Scientist: The target is the SHOCT domain-containing protein from Bifidobacterium fermentum: MKRSVREDVVDALKPHKVNWSNKQTLLNLSESLSSNETVTALEYVRCHKDGGYLSLSNQRILFTGMAISISLSAMRISIPISTITSVDIRGRLLRSLYISTAGQSYEFTSLSESFAQCIVNAVSEHVPQTSSGPIDSADRLLKLKQLLDAGVLTQGEYEAKASVLKSAL

The starting nanobody, numbered sequentially along its chain, is: QVQLQESGGGLVQAGGSLRLSCAASGTDFSLATLGWYRQAPGKEREFVATIDRGGFPDYADSVKGRFTISRDNAKNTVYLQMNSLKPEDTAVYYCAVADAPQGGEPYWGQGTQVTVSS

Structure prediction before any mutation:
């Protein structure tokens, strides 16, 4: 069967600069995707020393490192969205995306704000709104207090919700 | 080798305007994040503005609404339009380039002096 780059991958590249020298890498990406998987966003980024494509699909975040040769495997990272516990964006000149799972963390750099937001939005749709640290829990406790003061919550409702957030501190 | 050349600095009265330019050679801006930083005497270099490959700007709170960063990829040039200038804006302004394909540390220009008189 003839090898070809998938149409969804081509479509995800259209709004961005396309690096035609990377056809082998795009073929590798296309062949790693399942028939029920759709890539919705894709951008050239870096993972430490390796350049490659970071892809967002309906199922996962996938890094496909630049193909160097057929005999040397390019770096590949597959992060099912359902396993992601947190996502963070840091930096101004060198924007970094930090992704955490239960046993690993990942860093990708040099991505645009629009692509970073695509990733954050997709993960937020699958990850329950939970506290990941004391500062986030403190912000939510403050909002709960504001609702209590405004009369939206009873004292009992406030105390029940606050106890969950305090245990995450 | 990447070379960055700033221009457009000078002396201006408070309330006035300046436009800084930074032209680059030896790199392709289209995948880069571009920025402006400044350093006043006796202070650390501080962030002013960035604009990423998609054209999304970010600004320091102290300059929001007064400064506008822009890019022209065809000319490999980044601009900083500075309006409603204040004496507190007096500094050496540096352009910066972070190149996604190359990675590593950013490239910095030599700087251009901006002096705002009261």
């Amino acid at each position: 069967m003839k090898r070809s780059v998938r149409e969804d991958v081509v479509d995800a590249l259209k709004p961005h600069k396309v690096n035609w020298s990377n056809k082998q890498t795009l073929l590798n990406l296309s062949e790693s995707l399942s028939s029920n998987e759709t890539v919705t966003a894709l951008e050239y980024v870096r993972c430490h020393k390796d350049g490659g494509y970071l892809s967002l699909s309906n199922q996962r975040i996938l890094f496909t490192g630049m193909a160097i040769s057929i005999s040397l495997s390019a770096m590949r990272i597959s992060i099912p969205i359902s396993t992601i516990t947190s996502v963070d964006i840091r930096g101004r000149l060198l924007r970094s995306l930090y992704i955490s799972t239960a046993g690993q963390s990942y860093e990708f750099t040099s991505l645009s704000e629009s692509f970073a937001q695509c990733i954050v939005n997709a993960v937020s749709e699958h990850v329950p709104q939970t506290s990941s640290g004391p500062i986030d829990s403190a912000d939510r406790l403050l909002k709960l207090k504001q609702l209590l003061d405004a009369g939206v919550l009873t004292q009992g409702e406030y105390e029940a919700k606050a106890s969950v957030l305090k245990s995450a501190l | 080798q990447v070379q960055l050349q700033e221009s457009g600095g000078g002396l201006v009265q408070a309330g006035g305007s300046l436009r800084l330019s930074c032209a680059a050679s030896g790199t392709d801006f289209s995948l880069a994040t571009l920025g402006w930083y400044r350093q006043a005497p006796g202070k650390e270099r501080e962030f002013v503005a960035t604009i990423d490959r998609g054209g999304f700007p970010d600004y320091a709170d102290s300059v929001k609404g007064r400064f506008t960063i822009s890019r022209d990829n065809a000319k490999n040039t980044v601009y900083l339009q500075m309006n409603s200038l204040k004496p507190e804006d007096t500094a050496v302004y540096y352009c910066a380039v972070a190149d996604a394909p190359q990675g590593g540390e950013p490239y910095w220009g030599q700087g251009t002096q901006v002096t705002v008189s009261s």

Colleague: All the structures and outcomes we discuss are computed predictions, not measurements.

Scientist: What happens when binder Phe56 goes to Leu?

Colleague: The candidate is predicted to bind far more weakly, so the start remains our working design. Phe56, in CDR2, rests against target Glu113, and with Leu there is no reliably placed complex. Leucine is also hydrophobic, so the flat aromatic ring may be what matters.

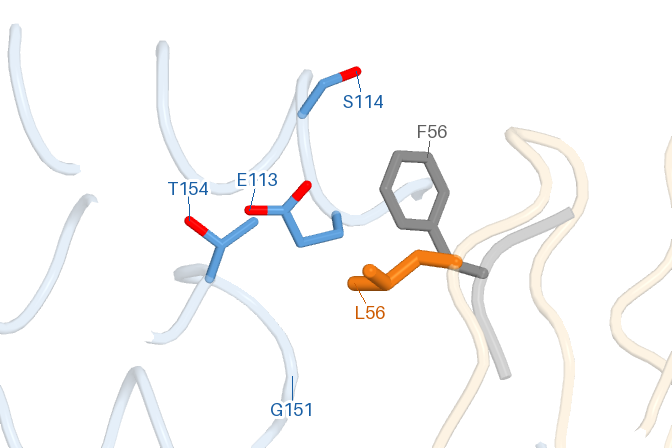
Binder Phe56 to Leu is shown with target Glu113 and Ser114, with the old side chain gray, the new one orange and target residues blue. Here and below, any dashes link polar atoms that lie close in one sampled model; the text counts only contacts that most of the models share.

Scientist: How about Leu31 to Gly, in the binder's CDR1?

Colleague: Computed binding goes down, and Leu stays. Neither residue holds a steady contact with the target. Binder Arg53 even gains a salt bridge to target Glu43, so the contacts don't explain the loss.

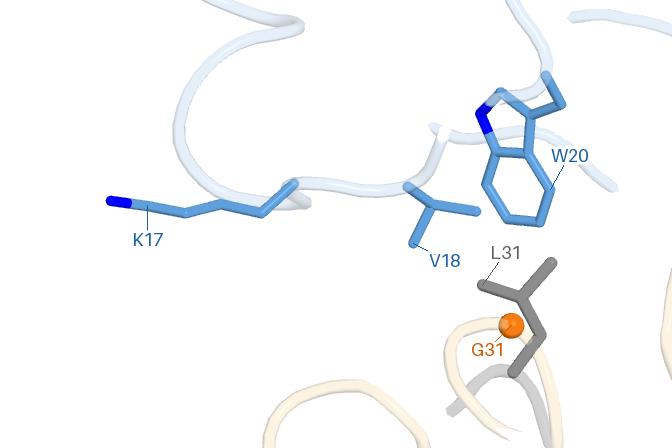
Binder Leu31 to Gly is shown with target Lys17, Val18 and Trp20.

Scientist: And Asp58 to Trp, in CDR2?

Colleague: That is predicted to be strongly deleterious. Binder Asp58 forms a salt bridge with target Arg92, whereas the Trp candidate has no dependable docking position. A bulky, neutral ring probably cannot stand in for a small acid facing a positive charge.

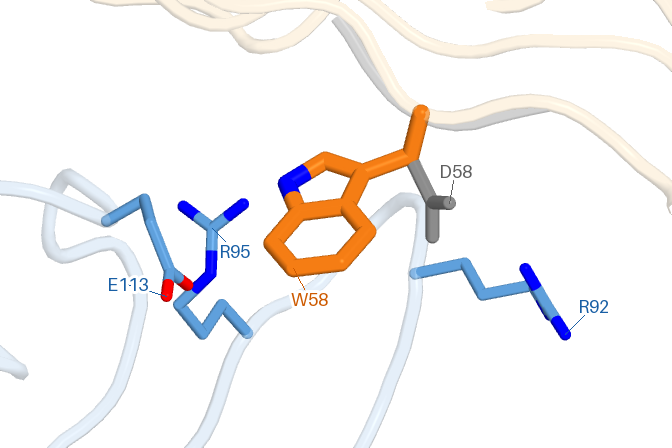
Binder Asp58 to Trp is laid onto the earlier pose, with target Arg92, Arg95 and Glu113.

Scientist: Suppose the binder takes Phe56 to Pro together with Gly104 to His.

Colleague: It scores far below the working design. Phe56 lies against target Glu113, and Gly104 in CDR3 just grazes target Leu94. With both mutated, the binder's placement is uncertain. Losing the ring again is a plausible cause, though His104 could contribute.

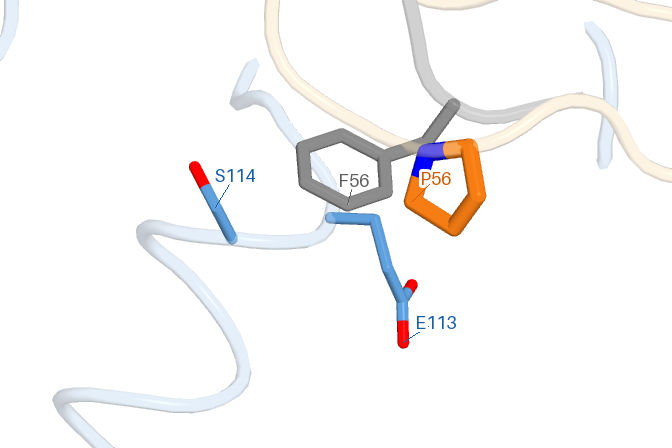
Binder Phe56 to Pro is overlaid on the earlier pose, with target Glu113 and Ser114.

Scientist: What about Gly35 to Leu in CDR1, with Gly103 to Leu in CDR3?

Colleague: Computed binding goes down sharply. Binder Gly35 brushes target Leu93 and binder Gly103 brushes target Arg46, but the mutated candidate yields no trustworthy complex. There may be no room for a side chain, or the backbone may need glycine's flexibility. The pair doesn't reveal which site is sensitive.

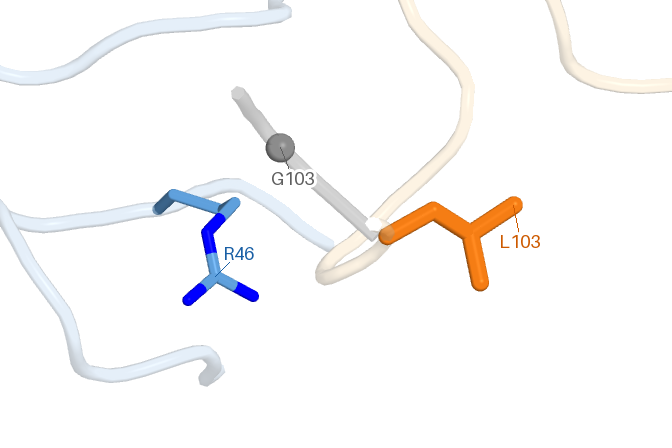
Binder Gly103 to Leu is laid onto the earlier pose, with target Arg46.

Scientist: How does the binder fare with Thr33 to Ile and Pro101 to Thr?

Colleague: The pair is predicted to be very harmful, so we still hold the starting sequence. Thr33 in CDR1 sits against target Leu93, and the backbone of Pro101 in CDR3 hydrogen-bonds to target Arg46. No clear binding mode remains afterward. Isoleucine adds bulk and removes a hydroxyl, while losing proline may loosen the loop, and either could matter.

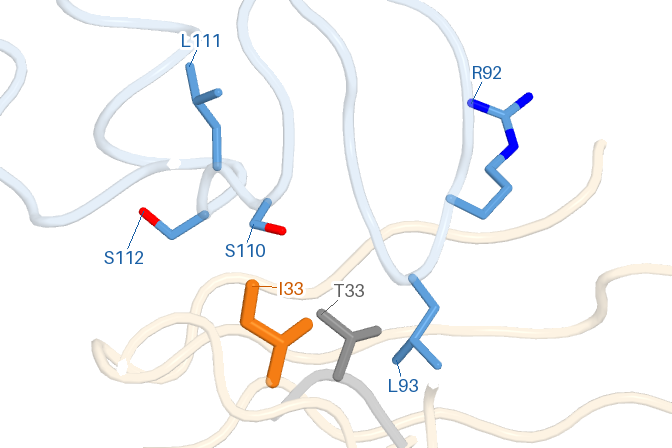
Binder Thr33 to Ile is shown with target Arg92, Leu93, Ser110 and Ser112.

Scientist: What does Asp28 to Thr do in CDR1?

Colleague: This candidate is predicted to bind more tightly and becomes the working design. Neither Asp nor Thr steadily touches the target, but the backbone of binder Ala100 gains a hydrogen bond to target Arg46. The effect may be indirect, through loop shape or the removal of a charge.

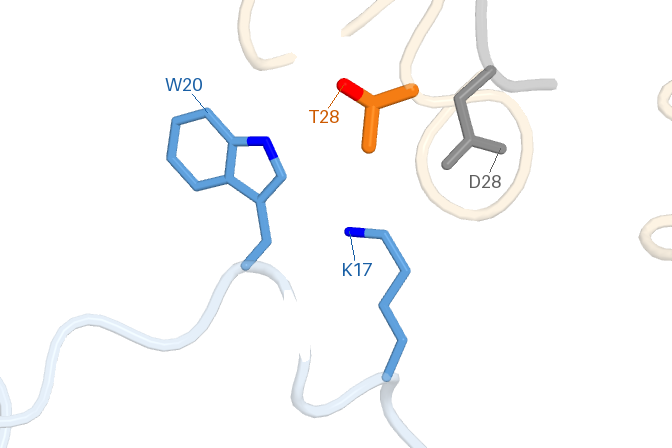
Binder Asp28 to Thr is shown with target Lys17 and Trp20.

Scientist: On that background, what about Phe56 to Tyr and Pro57 to Arg in CDR2?

Colleague: Computed binding goes up, and both mutations carry forward. Tyr56 leans on target Glu113 as Phe did, which fits a preference for an aromatic ring. Binder position 57 has no lasting target contact before or after. The contacts don't explain the gain, and neither mutation can be credited alone.

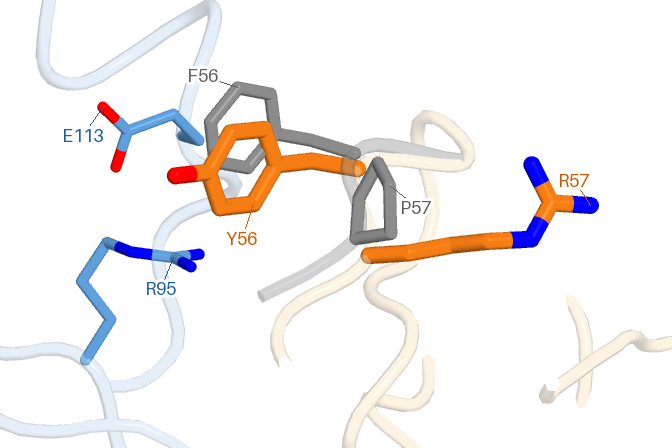
Binder Phe56 to Tyr and Pro57 to Arg are shown with target Arg95 and Glu113.

Scientist: And binder Gly35 to Arg with Tyr56 to Gly?

Colleague: That scores far below the new working design. Gly35 lightly touches target Leu93 and Tyr56 meets target Glu113, while the candidate cannot be placed with confidence. A long, charged arginine may fit poorly near that leucine, and glycine removes the ring at 56, so there are two suspects.

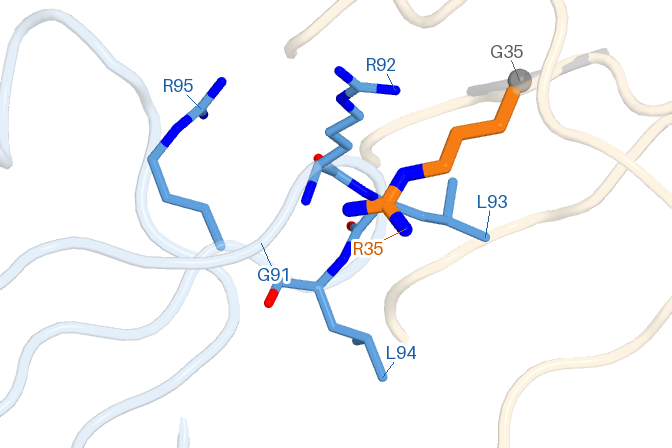
Binder Gly35 to Arg is overlaid on the earlier pose, with the target loop from Gly91 to Arg95.

Scientist: What happens with Asp99 to Glu in CDR3?

Colleague: It is predicted to bind more weakly, so Asp stays. Asp99 has no steady target contact, and the longer Glu only skims target Ser110. Binder Ala100 loses its packing against target Tyr44, and the backbone hydrogen bond with target Arg46 shifts from Ala100 to Pro101. Binder Tyr37 and Trp108 gain contact with target Leu93, but apparently that doesn't make up for the rearrangement.

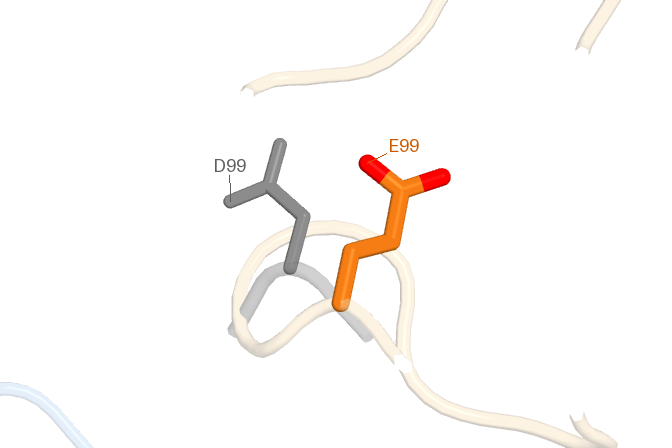
Binder Asp99 to Glu is shown, with no target residue near enough to draw.

Scientist: How about Leu34 to Glu in CDR1?

Colleague: It is predicted to be highly deleterious. Leu34 makes only marginal contact with target Leu93, yet the Glu candidate has no convincing bound arrangement. This position usually points into a nanobody's core, so a buried charge might disturb the fold beneath the binding loops.

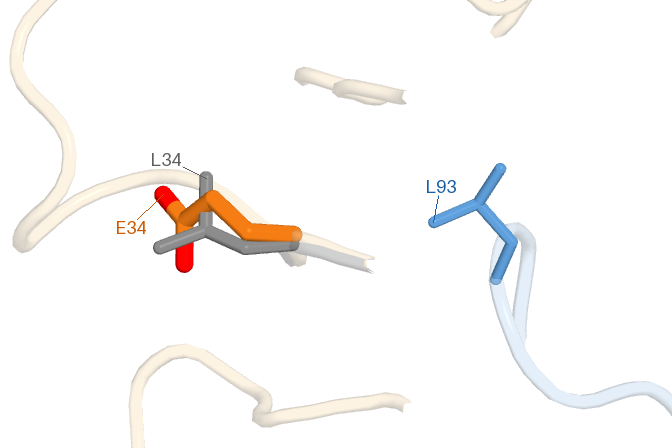
Binder Leu34 to Glu is laid onto the earlier pose, with target Leu93.

Scientist: And Ser30 to Tyr in CDR1, with Ala100 to Gly in CDR3?

Colleague: Computed binding goes down, and neither is kept. Binder position 30 grazes target Val18 either way. Ala100 packs against target Tyr44 and hydrogen-bonds through its backbone to Arg46, whereas Gly100 merely brushes target Arg46, Leu94 and Ser110. Binder Leu31 also loses its contact with target Val18. A looser CDR3 lacking alanine's methyl group is plausible, but Tyr30 may share the blame.

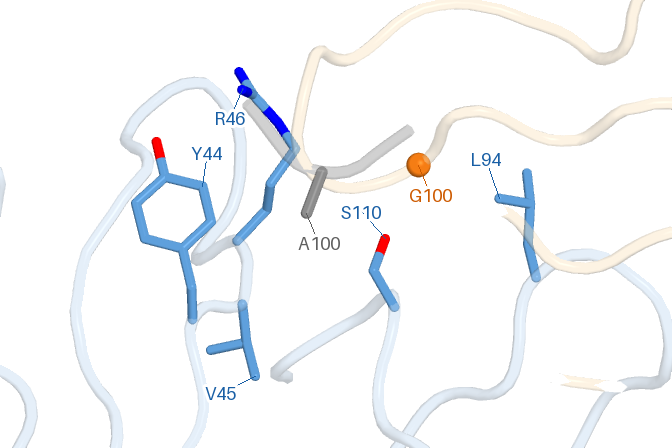
Binder Ala100 to Gly is shown with target Tyr44, Arg46, Leu94 and Ser110.

Scientist: What if the binder takes Thr33 to Val and Tyr56 to Asn?

Colleague: It is predicted to bind much more weakly. Thr33 contacts target Leu93 and Tyr56 contacts target Glu113, but the new complex is too uncertain to assign contacts. Valine keeps threonine's shape without its hydroxyl, and asparagine has no ring. Losing that ring could be enough, so valine's own effect is unknown.

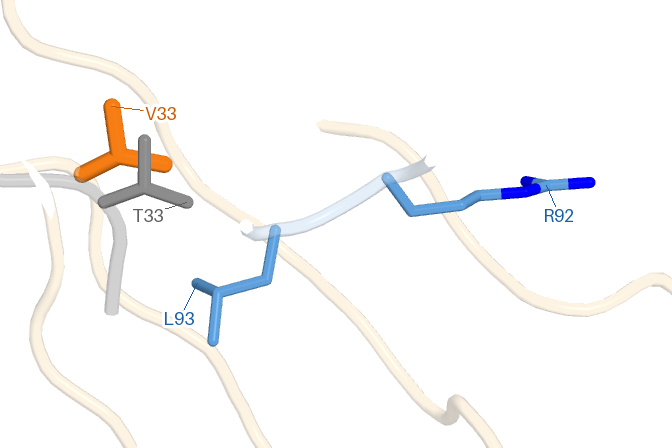
Binder Thr33 to Val is shown with target Arg92 and Leu93.

Scientist: What about Ala100 to Pro and Pro101 to Met in CDR3?

Colleague: The pair is predicted to be beneficial and joins the working design. Pro100 keeps the packing against target Tyr44 and the backbone hydrogen bond to target Arg46, and adds packing against target Ser110. Met101 lies against Tyr44, as Pro101 did. Proline's carbonyl can still accept a hydrogen bond, and its ring may steady the loop, though the two mutations' contributions aren't separated.

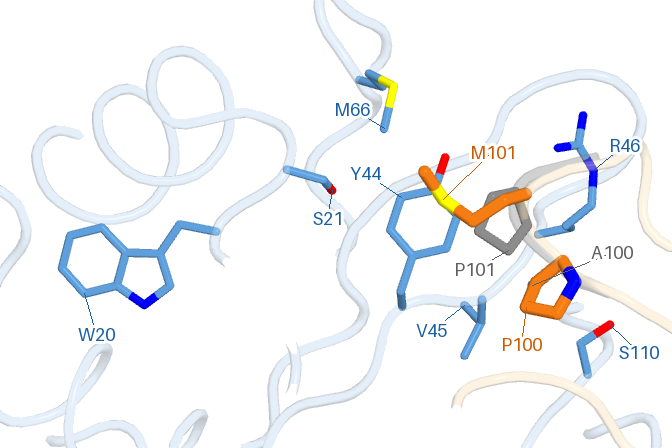
Binder Ala100 to Pro and Pro101 to Met are shown with target Tyr44, Arg46, Met66 and Ser110.

Scientist: And binder Ser30 to Glu?

Colleague: It is predicted to be about neutral, so Ser stays. Neither side chain keeps a contact with the target in this design, which may be why the added charge matters little.

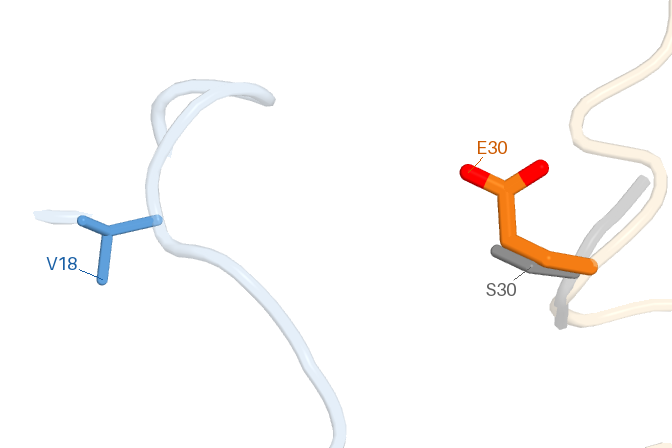
Binder Ser30 to Glu is shown with target Val18.

Scientist: Which design comes out best overall?

Colleague: The one carrying Asp28 to Thr, Phe56 to Tyr, Pro57 to Arg, Ala100 to Pro and Pro101 to Met. It is predicted to bind far more tightly than the start, with a confidently modelled interface.

Its sequence is: QVQLQESGGGLVQAGGSLRLSCAASGTTFSLATLGWYRQAPGKEREFVATIDRGGYRDYADSVKGRFTISRDNAKNTVYLQMNSLKPEDTAVYYCAVADPMQGGEPYWGQGTQVTVSS

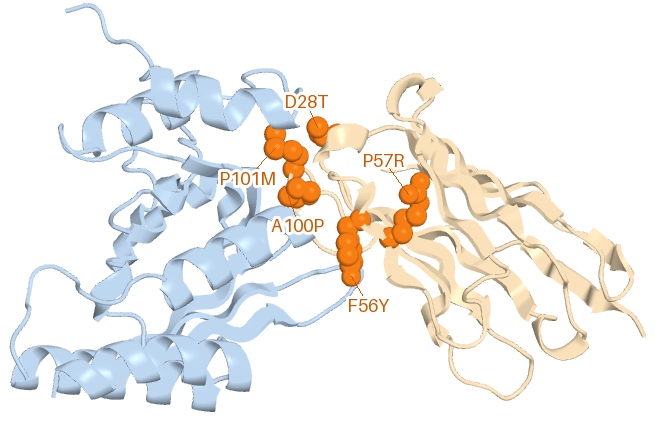
The whole final complex is shown with the target pale blue, the binder pale orange and side chains that differ from the start as orange spheres.

Scientist: So what does this target want from a binder?

Colleague: The predictions favor a largely nonpolar surface around the target's loop residues Leu93 and Leu94. Binder Thr33, Thr50, Ala96, Ala98, Pro106 and Trp108 gather around Leu93, with Ala98 and Pro106 also reaching Leu94.

They also favor complementary charges in CDR2. Binder Asp52 pairs with target Arg95, binder Arg53 with target Glu43, and binder Asp58 with target Arg92, which binder Phe47 also lies against. Binder position 56 does best with an aromatic ring beside target Glu113.

In CDR3, they favor Pro100 with Met101 against target Tyr44, and a backbone placed to hydrogen-bond with target Arg46. Away from direct contact, Thr is preferred to Asp at binder position 28.

They argue against removing the binder's ring at 56, replacing Asp58 with a bulky neutral residue, putting an acid at 34, lengthening Asp99 or trimming Leu31 to Gly. Large side chains at 35 and Gly at 100 also look risky, though that evidence comes only from paired mutations.